A leucine on one of the helices of 50S ribosomal protein L18e, from the DPANN group, lies at the middle of the site studied here. It offers a hydrophobic patch, with a serine and a lysine close by on the same helix.

The target sequence: MNEISKTTLKKRSKNKTAPELVETISLALKNPAWLSVTKILSGPTRSFSAINLDNIDSKTKAGDTVLIPGKVLSKGELTKKLRIVALSFSEKVKEKVKESKSELVTILEEIKKNPKFEGIKLITNTK

The starting design, an 84-residue minibinder: QNESRFSGRFYLRLFRRHLRELREEVRRARGSGEAKRRAIRDGIQLAANIIEVFRDNTDDEDERDEFTFMVLIYLNRFIIIILQ

Predicted complex (target, then binder):
Amino acid sequence: MNEISKTTLKKRSKNKTAPELVETISLALKNPAWLSVTKILSGPTRSFSAINLDNIDSKTKAGDTVLIPGKVLSKGELTKKLRIVALSFSEKVKEKVKESKSELVTILEEIKKNPKFEGIKLITNTK
Amino acid sequence: QNESRFSGRFYLRLFRRHLRELREEVRRARGSGEAKRRAIRDGIQLAANIIEVFRDNTDDEDERDEFTFMVLIYLNRFIIIILQ
């Protein structure tokens, strides 16, 4: 189905998520260690994760690198320093992570520096 | 049931672009035998990756089979070109 790329490109060129997603999938396809993440990002948007800070905090230890295949939301707080890898982050998340000195990284950036998917904990909504 | 965000045409376009990049790498290495073997290995791995991603995100058996067939056609042509 080619309708997404044709229709979306013209009207939604300012939507940073769509161009970044395409580039992310393109790069991830070259790196077999990222295949499980690639499958999620290639599927429907409803399969993406949307996870709040408090859920991330409860599932992690200080110094962890975690990946959310989707968006990080701002509910709750982080009590520890983390590297959080995701497709996108809400604006409030960007402000809140300064207090814990956590690092926010896009999936695209992480693939470039860590093509072998080493040391990353995958966190999804489901289950 | 429309589980895939992207069409087979989209993935085939990406596949062909990556194969062109691999051919350029072989050209930069002056067609050395080692560069050719790396390019073929990487092309095969790339084909396997996109076939798996497409099949995982597409429920229609005919679409899956047609996509796989097209990827293998492009892969075979790529290998022939590299080995020339």
């Amino acid at each position: 189905m080619n309708e997404i790329s044709k229709t979306t490109l013209k009207k939604r060129s300012k939507n940073k998520t769509a161009p970044e997603l395409v580039e992310t999938i393109s790069l991830a396809l070259k790196n077999p260690a990222w295949l499980s993440v690639t499958k999620i990002l290639s599927g429907p948007t409803r399969s993406f994760s949307a996870i709040n800070l408090d859920n991330i905090d409860s599932k992690t230890k200080a110094g962890d690198t975690v990946l959310i295949p989707g968006k990080v939301l701002s509910k709750g707080e982080l009590t520890k320093k983390l590297r959080i890898v995701a497709l996108s982050f809400s604006e409030k998340v960007k402000e809140k992570v300064k207090e814990s000195k956590s690092e926010l990284v896009t999936i695209l950036e992480e693939i470039k520096k860590n093509p072998k998917f080493e040391g990353i904990k995958l966190i999804t909504n489901t289950k | 049931q429309n589980e895939s965000r992207f069409s087979g045409r989209f993935y085939l376009r990406l596949f062909r672009r990556h194969l062109r990049e691999l051919r350029e790498e072989v050209r930069r290495a002056r067609g050395s035998g080692e560069a050719k073997r790396r390019a073929i290995r990487d092309g095969i791995q790339l084909a396997a990756n996109i076939i798996e991603v497409f099949r995982d995100n597409t429920d229609d058996e005919d679409e899956r089979d047609e996509f796989t067939f097209m990827v293998l056609i492009y892969l075979n042509r790529f290998i022939i070109i590299i080995l020339q």

That leucine is target L29, and the binder's first two helices meet around it. Each variant mutates the binder and is compared with the running best, initially the starting design. All structures and outcomes come from computer prediction and may differ from real binding.

## Variant 1

The mutations are E to H at position 3, Y to L at 11, H to N at 18 and I to V at 50. E3 grazes target P44 and R46, Y11 and I50 contact target L29, Y11 hydrogen-bonds to target S42, and H18 engages target S26 and K30. Once these are introduced, the predicted interaction weakens. N18 and V50 keep their partners, but H3 has none and L11 only brushes S42. Losing the ring against L29 may contribute.

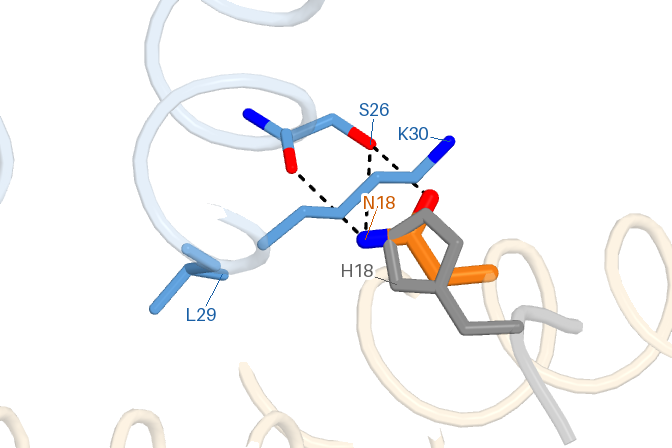
H to N at position 18 beside target S26, L29 and K30, with the old side chain gray, the new one orange and target residues blue. The close-ups each come from a single predicted structure, whose polar contacts are dashed; some don't hold up in repeat predictions, and the text doesn't count them.

## Variant 2

This variant combines N to R at position 2, S to Y at 4, H to R at 18 and I to V at 50. N2 has no lasting contact, S4 skims target S42, and H18 and I50 meet target S26, K30 and L29. The mutations greatly weaken predicted binding, and no reliable complex emerges. An arginine beside target K30 might be repelled, though its effect is not isolated.

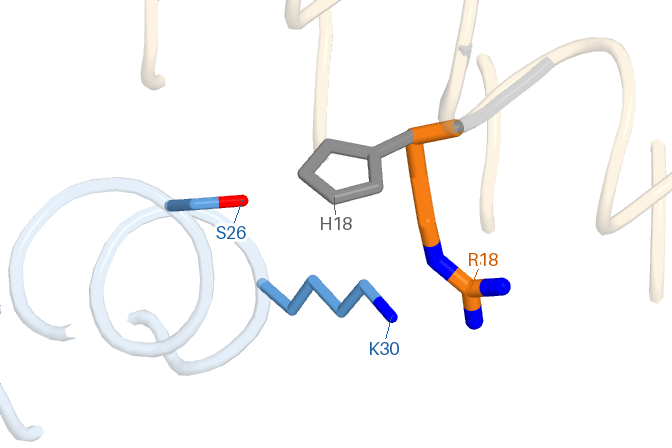
H to R at position 18, overlaid on the earlier pose near target S26 and K30.

## Variant 3

A to S at position 47 changes a second-helix residue with no stable target contact. All told, the variant is predicted to bind about as before. Serine also stays clear of the target, and binder E52 lets go of target L35 at no evident cost. The running best stays.

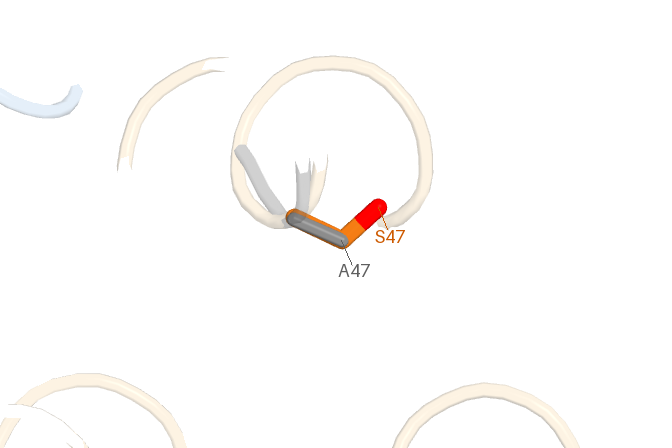
A to S at position 47, with no target residue near enough to show.

## Variant 4

S to W at position 7 accompanies E to W at 21. S7 has no regular partner, while E21 forms a salt bridge with target K30. Predicted affinity falls sharply, and the binder cannot be placed with confidence. Tryptophan cannot pair with lysine's charge, but bulk at either position could also be responsible.

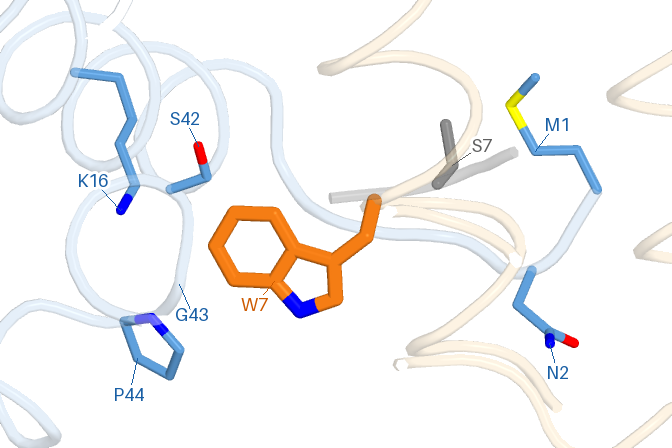
S to W at position 7, with target K16, S42, G43 and P44 among the residues shown.

## Variant 5

R to F at position 5 replaces a loop residue that touches target L21 and hydrogen-bonds to target T45. With phenylalanine in place, the predicted interaction is essentially unaltered, so the running best stays. F5 keeps L21 and trades the T45 bond for a backbone-to-backbone one with target S42, suggesting an adaptable loop.

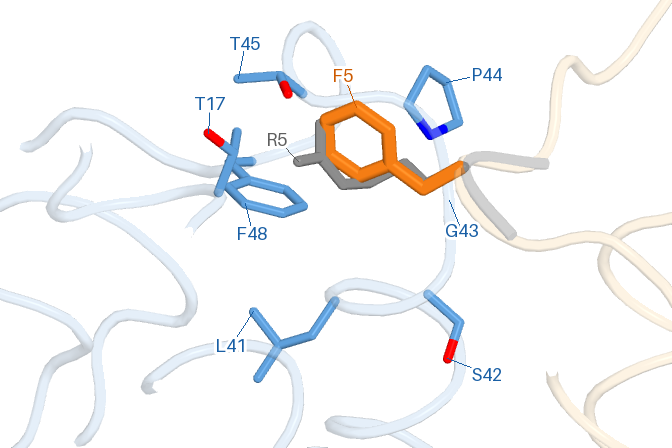
R to F at position 5 near target L41, S42, T45 and F48.

## Variant 6

G to L at position 8 comes with F to I at 10. G8 makes no steady contact, and F10 rests on target V22. The pair weakens modelled binding. Neither new residue holds the target, and binder Y11 loses target L29. Isoleucine may be too short to reach V22, or leucine may disturb the start of the helix.

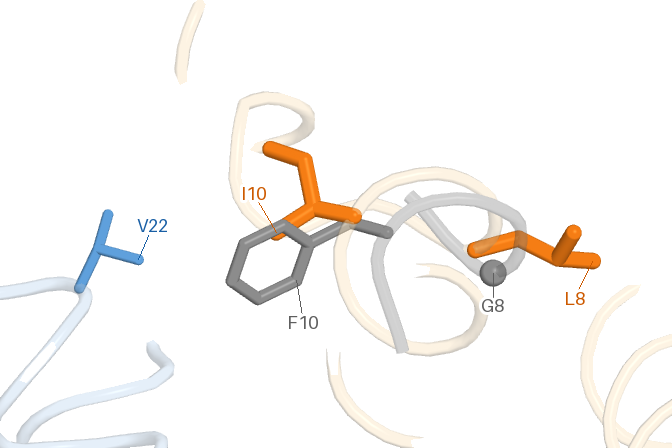
F to I at position 10 and G to L at 8, with target V22.

## Variant 7

N to S at position 49 shortens a side chain that hydrogen-bonds to the backbone of target L29 and lies against target P32 and L35. Overall, this variant is expected to bind more weakly. S49 only grazes those residues. Serine is polar, but apparently lacks the reach to make the bond and fill the space.

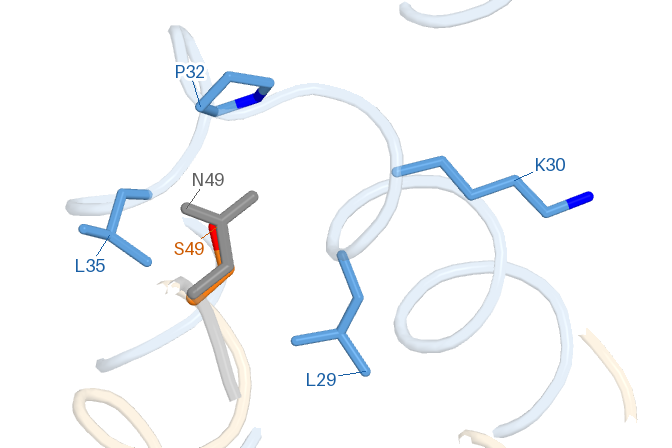
S replacing N at position 49, beside target L29, K30, P32 and L35.

## Variant 8

N to I at position 49 puts a hydrophobic side chain in place of the same asparagine, next to target L29, P32 and L35. Predicted affinity drops steeply, with no dependable pose. Isoleucine's branched side chain cannot hydrogen-bond to the target backbone and may crowd it. Together with serine, this suggests that both length and polarity matter.

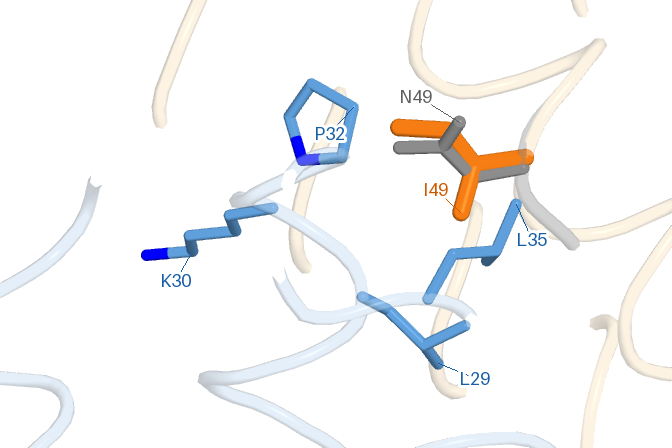
N to I at position 49, superimposed on the earlier pose by target L29, P32 and L35.

## Variant 9

R to Y at position 5 again replaces the arginine contacting target L21 and T45. After this mutation, the modelled interaction is about the same, and the running best stays. Y5 finds no steady partner, and binder F6 leaves target V22. The arginine's contacts therefore seem dispensable.

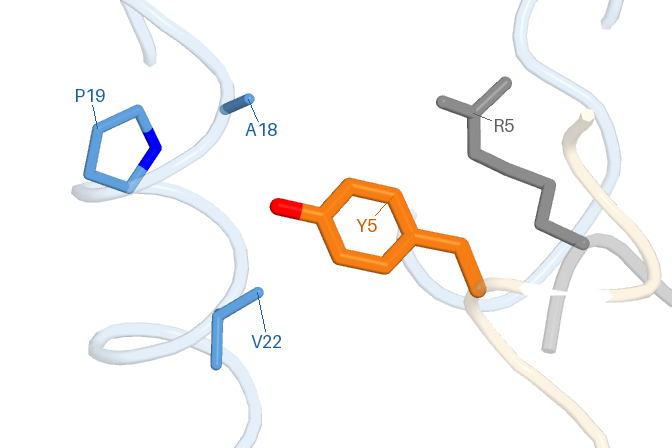
R to Y at position 5 near target A18, P19 and V22, with the old binder overlaid on the new pose.

## Variant 10

The mutations are F to M at position 15, H to N at 18, D to R at 65 and I to P at 80. Only H18 has steady contacts, with target S26 and K30. The set weakens predicted binding severely and leaves the pose uncertain. Proline interrupts helical hydrogen bonding, so damage to the binder's third helix is one possible cause.

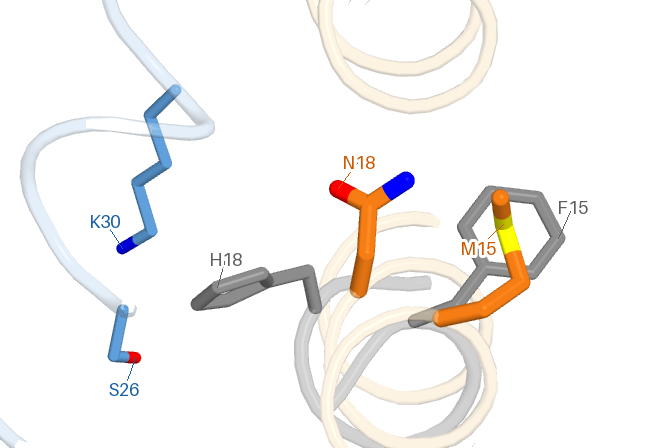
H to N at position 18 and F to M at 15, laid over the earlier pose with target S26 and K30.

## Variant 11

Y to T at position 11 joins L to S at 14. Y11 contacts target L29 and S42, and L14 leans on target S26. Altogether, the variant is predicted to bind far more weakly, without a credible complex. Small polar side chains probably leave the target helix poorly covered.

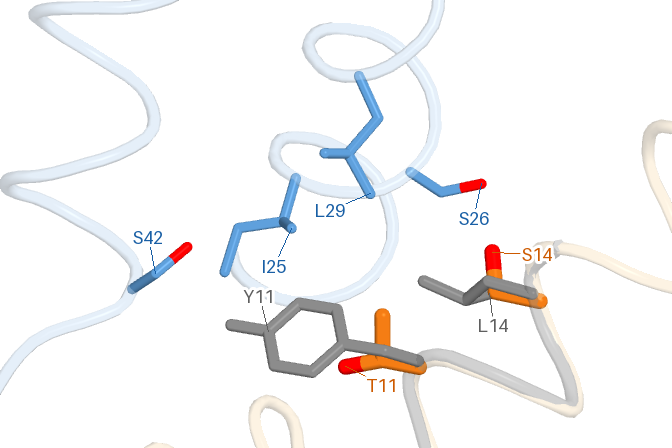
Y to T at position 11 and L to S at 14, overlaid on the earlier pose by target I25, S26, L29 and S42.

## Variant 12

This variant makes F to W at position 6, R to G at 17, L to T at 46 and V to F at 53. F6 touches target V22 and I25, R17 hydrogen-bonds to target S26, L46 and V53 flank target L29, and V53 also meets target T38. Expected affinity is much lower, and no convincing pose forms. Resizing so many contact residues likely spoils the fit, though none can be singled out.

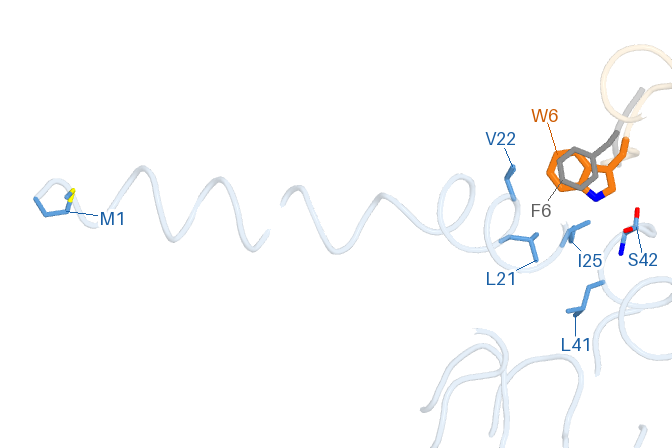
F to W at position 6 among target L21, V22, I25 and S42.

## Variant 13

E to Y at position 21 is paired with N to W at 57. E21 pairs with target K30, while N57 bonds to the backbone of target K39 and touches target S42. Once both are introduced, the predicted interaction weakens greatly and the placement becomes unreliable. The salt bridge is no longer possible, and tryptophan may be too bulky beside the target backbone.

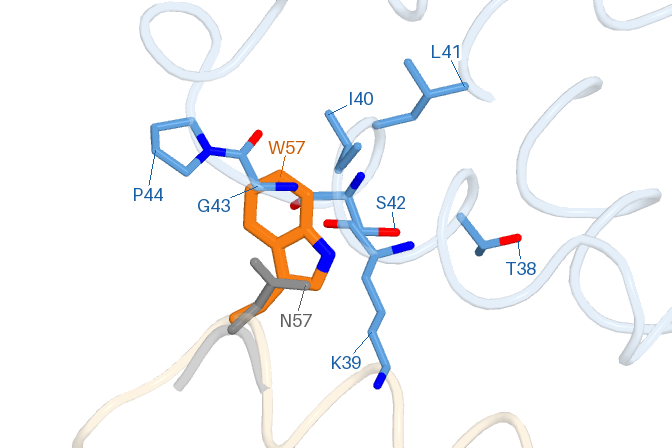
N to W at position 57, superimposed on the earlier pose near target K39, S42 and G43.

## Variant 14

Y to F at position 11 removes the hydroxyl from a residue that contacts target L29 and hydrogen-bonds to target S42. The mutation strengthens predicted binding, and this variant becomes the running best. F11 keeps L29 without the S42 bond. The ring seems to be the useful part, consistent with the poorer leucine and threonine variants, while the hydroxyl may cost more to remove from water than its bond repays.

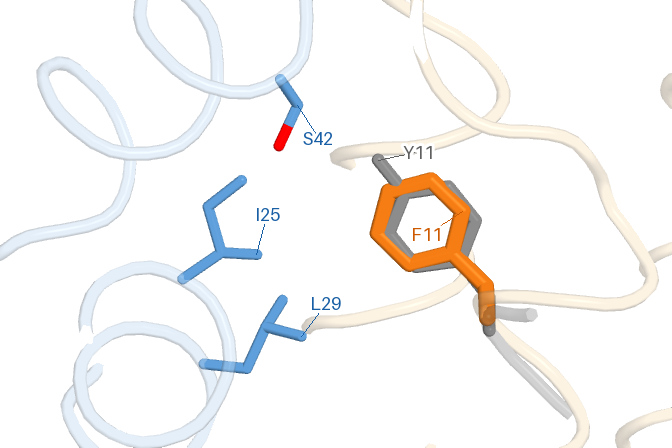
Y to F at position 11 beside target I25, L29 and S42.

## Variant 15

H to F at position 18 comes with I to Y at 50. H18 hydrogen-bonds to target S26 and touches target K30, and I50 sits against target L29. On the whole, the variant is expected to bind much more weakly, and its pose is unresolved. Phenylalanine cannot make histidine's hydrogen bonds, and tyrosine may overfill the space by L29.

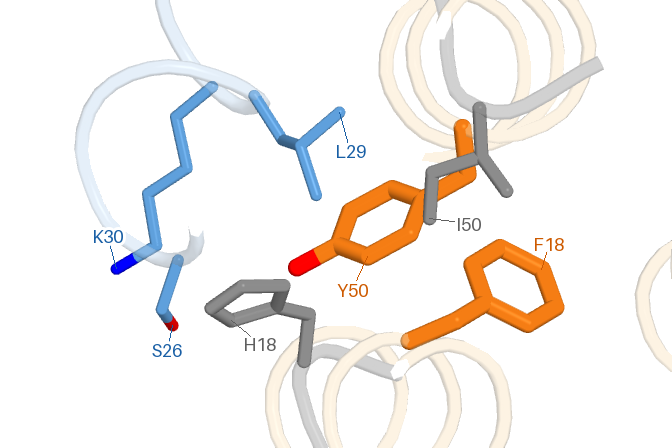
H to F at position 18 and I to Y at 50, laid over the earlier pose with target S26, L29 and K30.

## Variant 16

E to Y at position 3 replaces a glutamate that, in the running best, forms a salt bridge with target R46. Predicted affinity is about unchanged, and the mutation is not kept. Y3 just brushes target G43, P44 and T45, so this peripheral charge pair probably contributes little.

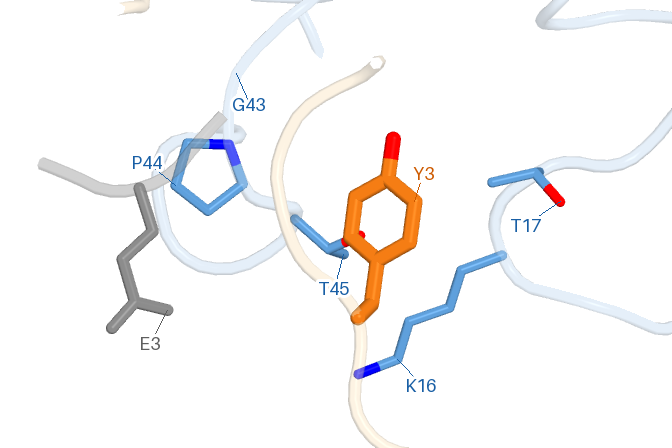
E to Y at position 3 near target G43, P44 and T45, with the old binder overlaid on the new pose.

## Variant 17

R to G at position 55 accompanies D to S at 56. R55 has no stable contact, and D56 lies against target K39. With both introduced, the predicted interaction strengthens, giving a new running best. S56 still meets K39 and G55 has no partner, while binder N57 loses contacts with target S42 and G43. The contacts do not explain the gain.

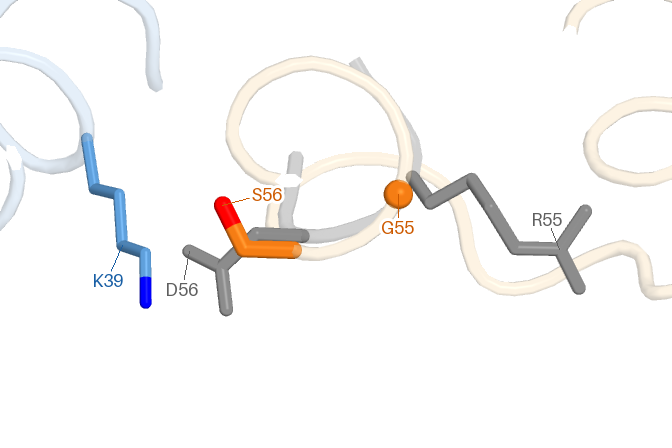
D to S at position 56 and R to G at 55, with target K39.

## Variant 18

H to N at position 18 is combined with S to T at 32. H18 hydrogen-bonds to the side chain and backbone of target S26 and presses against S26 and K30, whereas S32 has no steady partner. The mutations weaken computed binding. N18 retains only side-chain bonding to S26, and T32 stays off the target. Histidine's fuller contact is the likelier loss, although asparagine keeps more of it in variant 1.

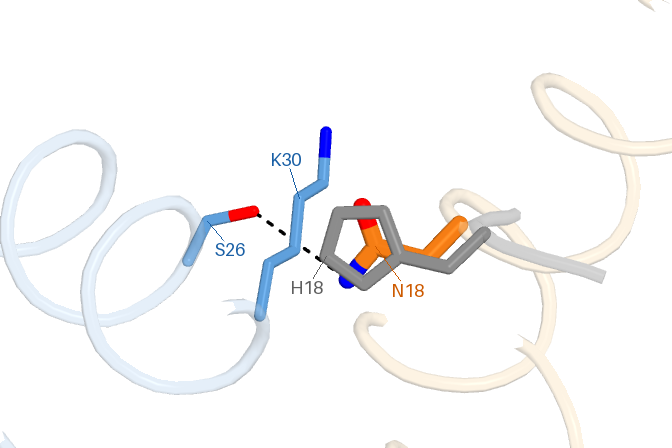
H to N at position 18 next to target S26 and K30.

## Variant 19

The mutations are R to A at position 28, N to Q at 57, D to E at 62 and F to R at 69. Only N57 holds the target, through a hydrogen bond to the K39 backbone. All told, the variant is predicted to bind more strongly and becomes the running best. Q57 keeps that bond, adds one to the backbone of target G43 and touches target S42. Its longer reach may help, though the other mutations, which make no steady target contact, could contribute.

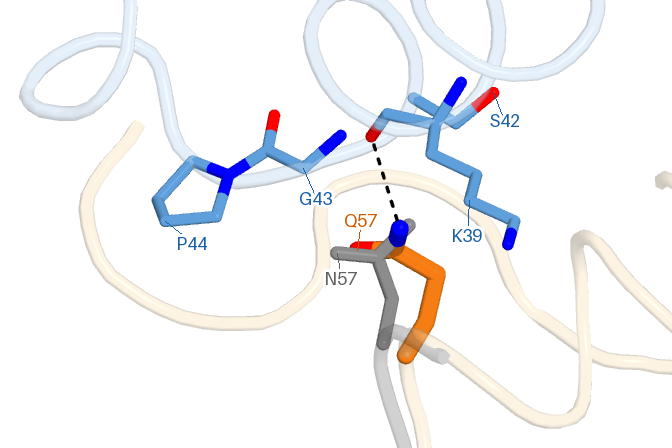
N to Q at position 57 beside target K39, S42, G43 and P44.

## What the predictions favor

The best design overall carries the mutations of variants 14, 17 and 19. It is predicted to bind far more strongly than the start, with a confidently modelled interface.

Its sequence: QNESRFSGRFFLRLFRRHLRELREEVRAARGSGEAKRRAIRDGIQLAANIIEVFGSQTDDEEERDEFTRMVLIYLNRFIIIILQ

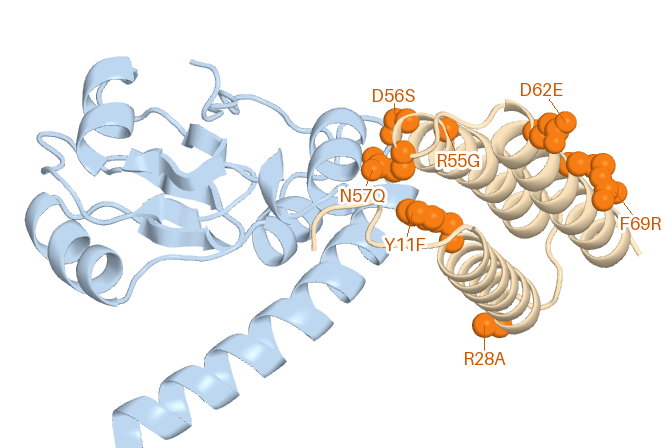
The final complex, with the target pale blue, the binder pale orange and side chains that differ from the start as orange spheres.

The predictions favor a hydrophobic cradle for target L29, formed by binder F11, L46, I50 and V53, with phenylalanine preferred to tyrosine at 11. Binder F6 and F10 add aromatic cover over target V22 and its neighbors.

Around this core, they favor polar side chains of the right reach. The clearest case is binder N49, bonded to the backbone of target L29. Evidence from combined mutations also supports binder H18 against target S26, E21 opposite target K30, and Q57 along the backbone of target K39 and G43. Binder E52 pairs with K39, but is untested.

Binder positions 3, 5 and 47 tolerate the substitutions tried without gaining from them. The predictions argue against shortening N49 or making it hydrophobic and, less directly, against shrinking the residues at 10, 11 and 14, replacing polar contacts with large aromatics, or putting proline in a helix.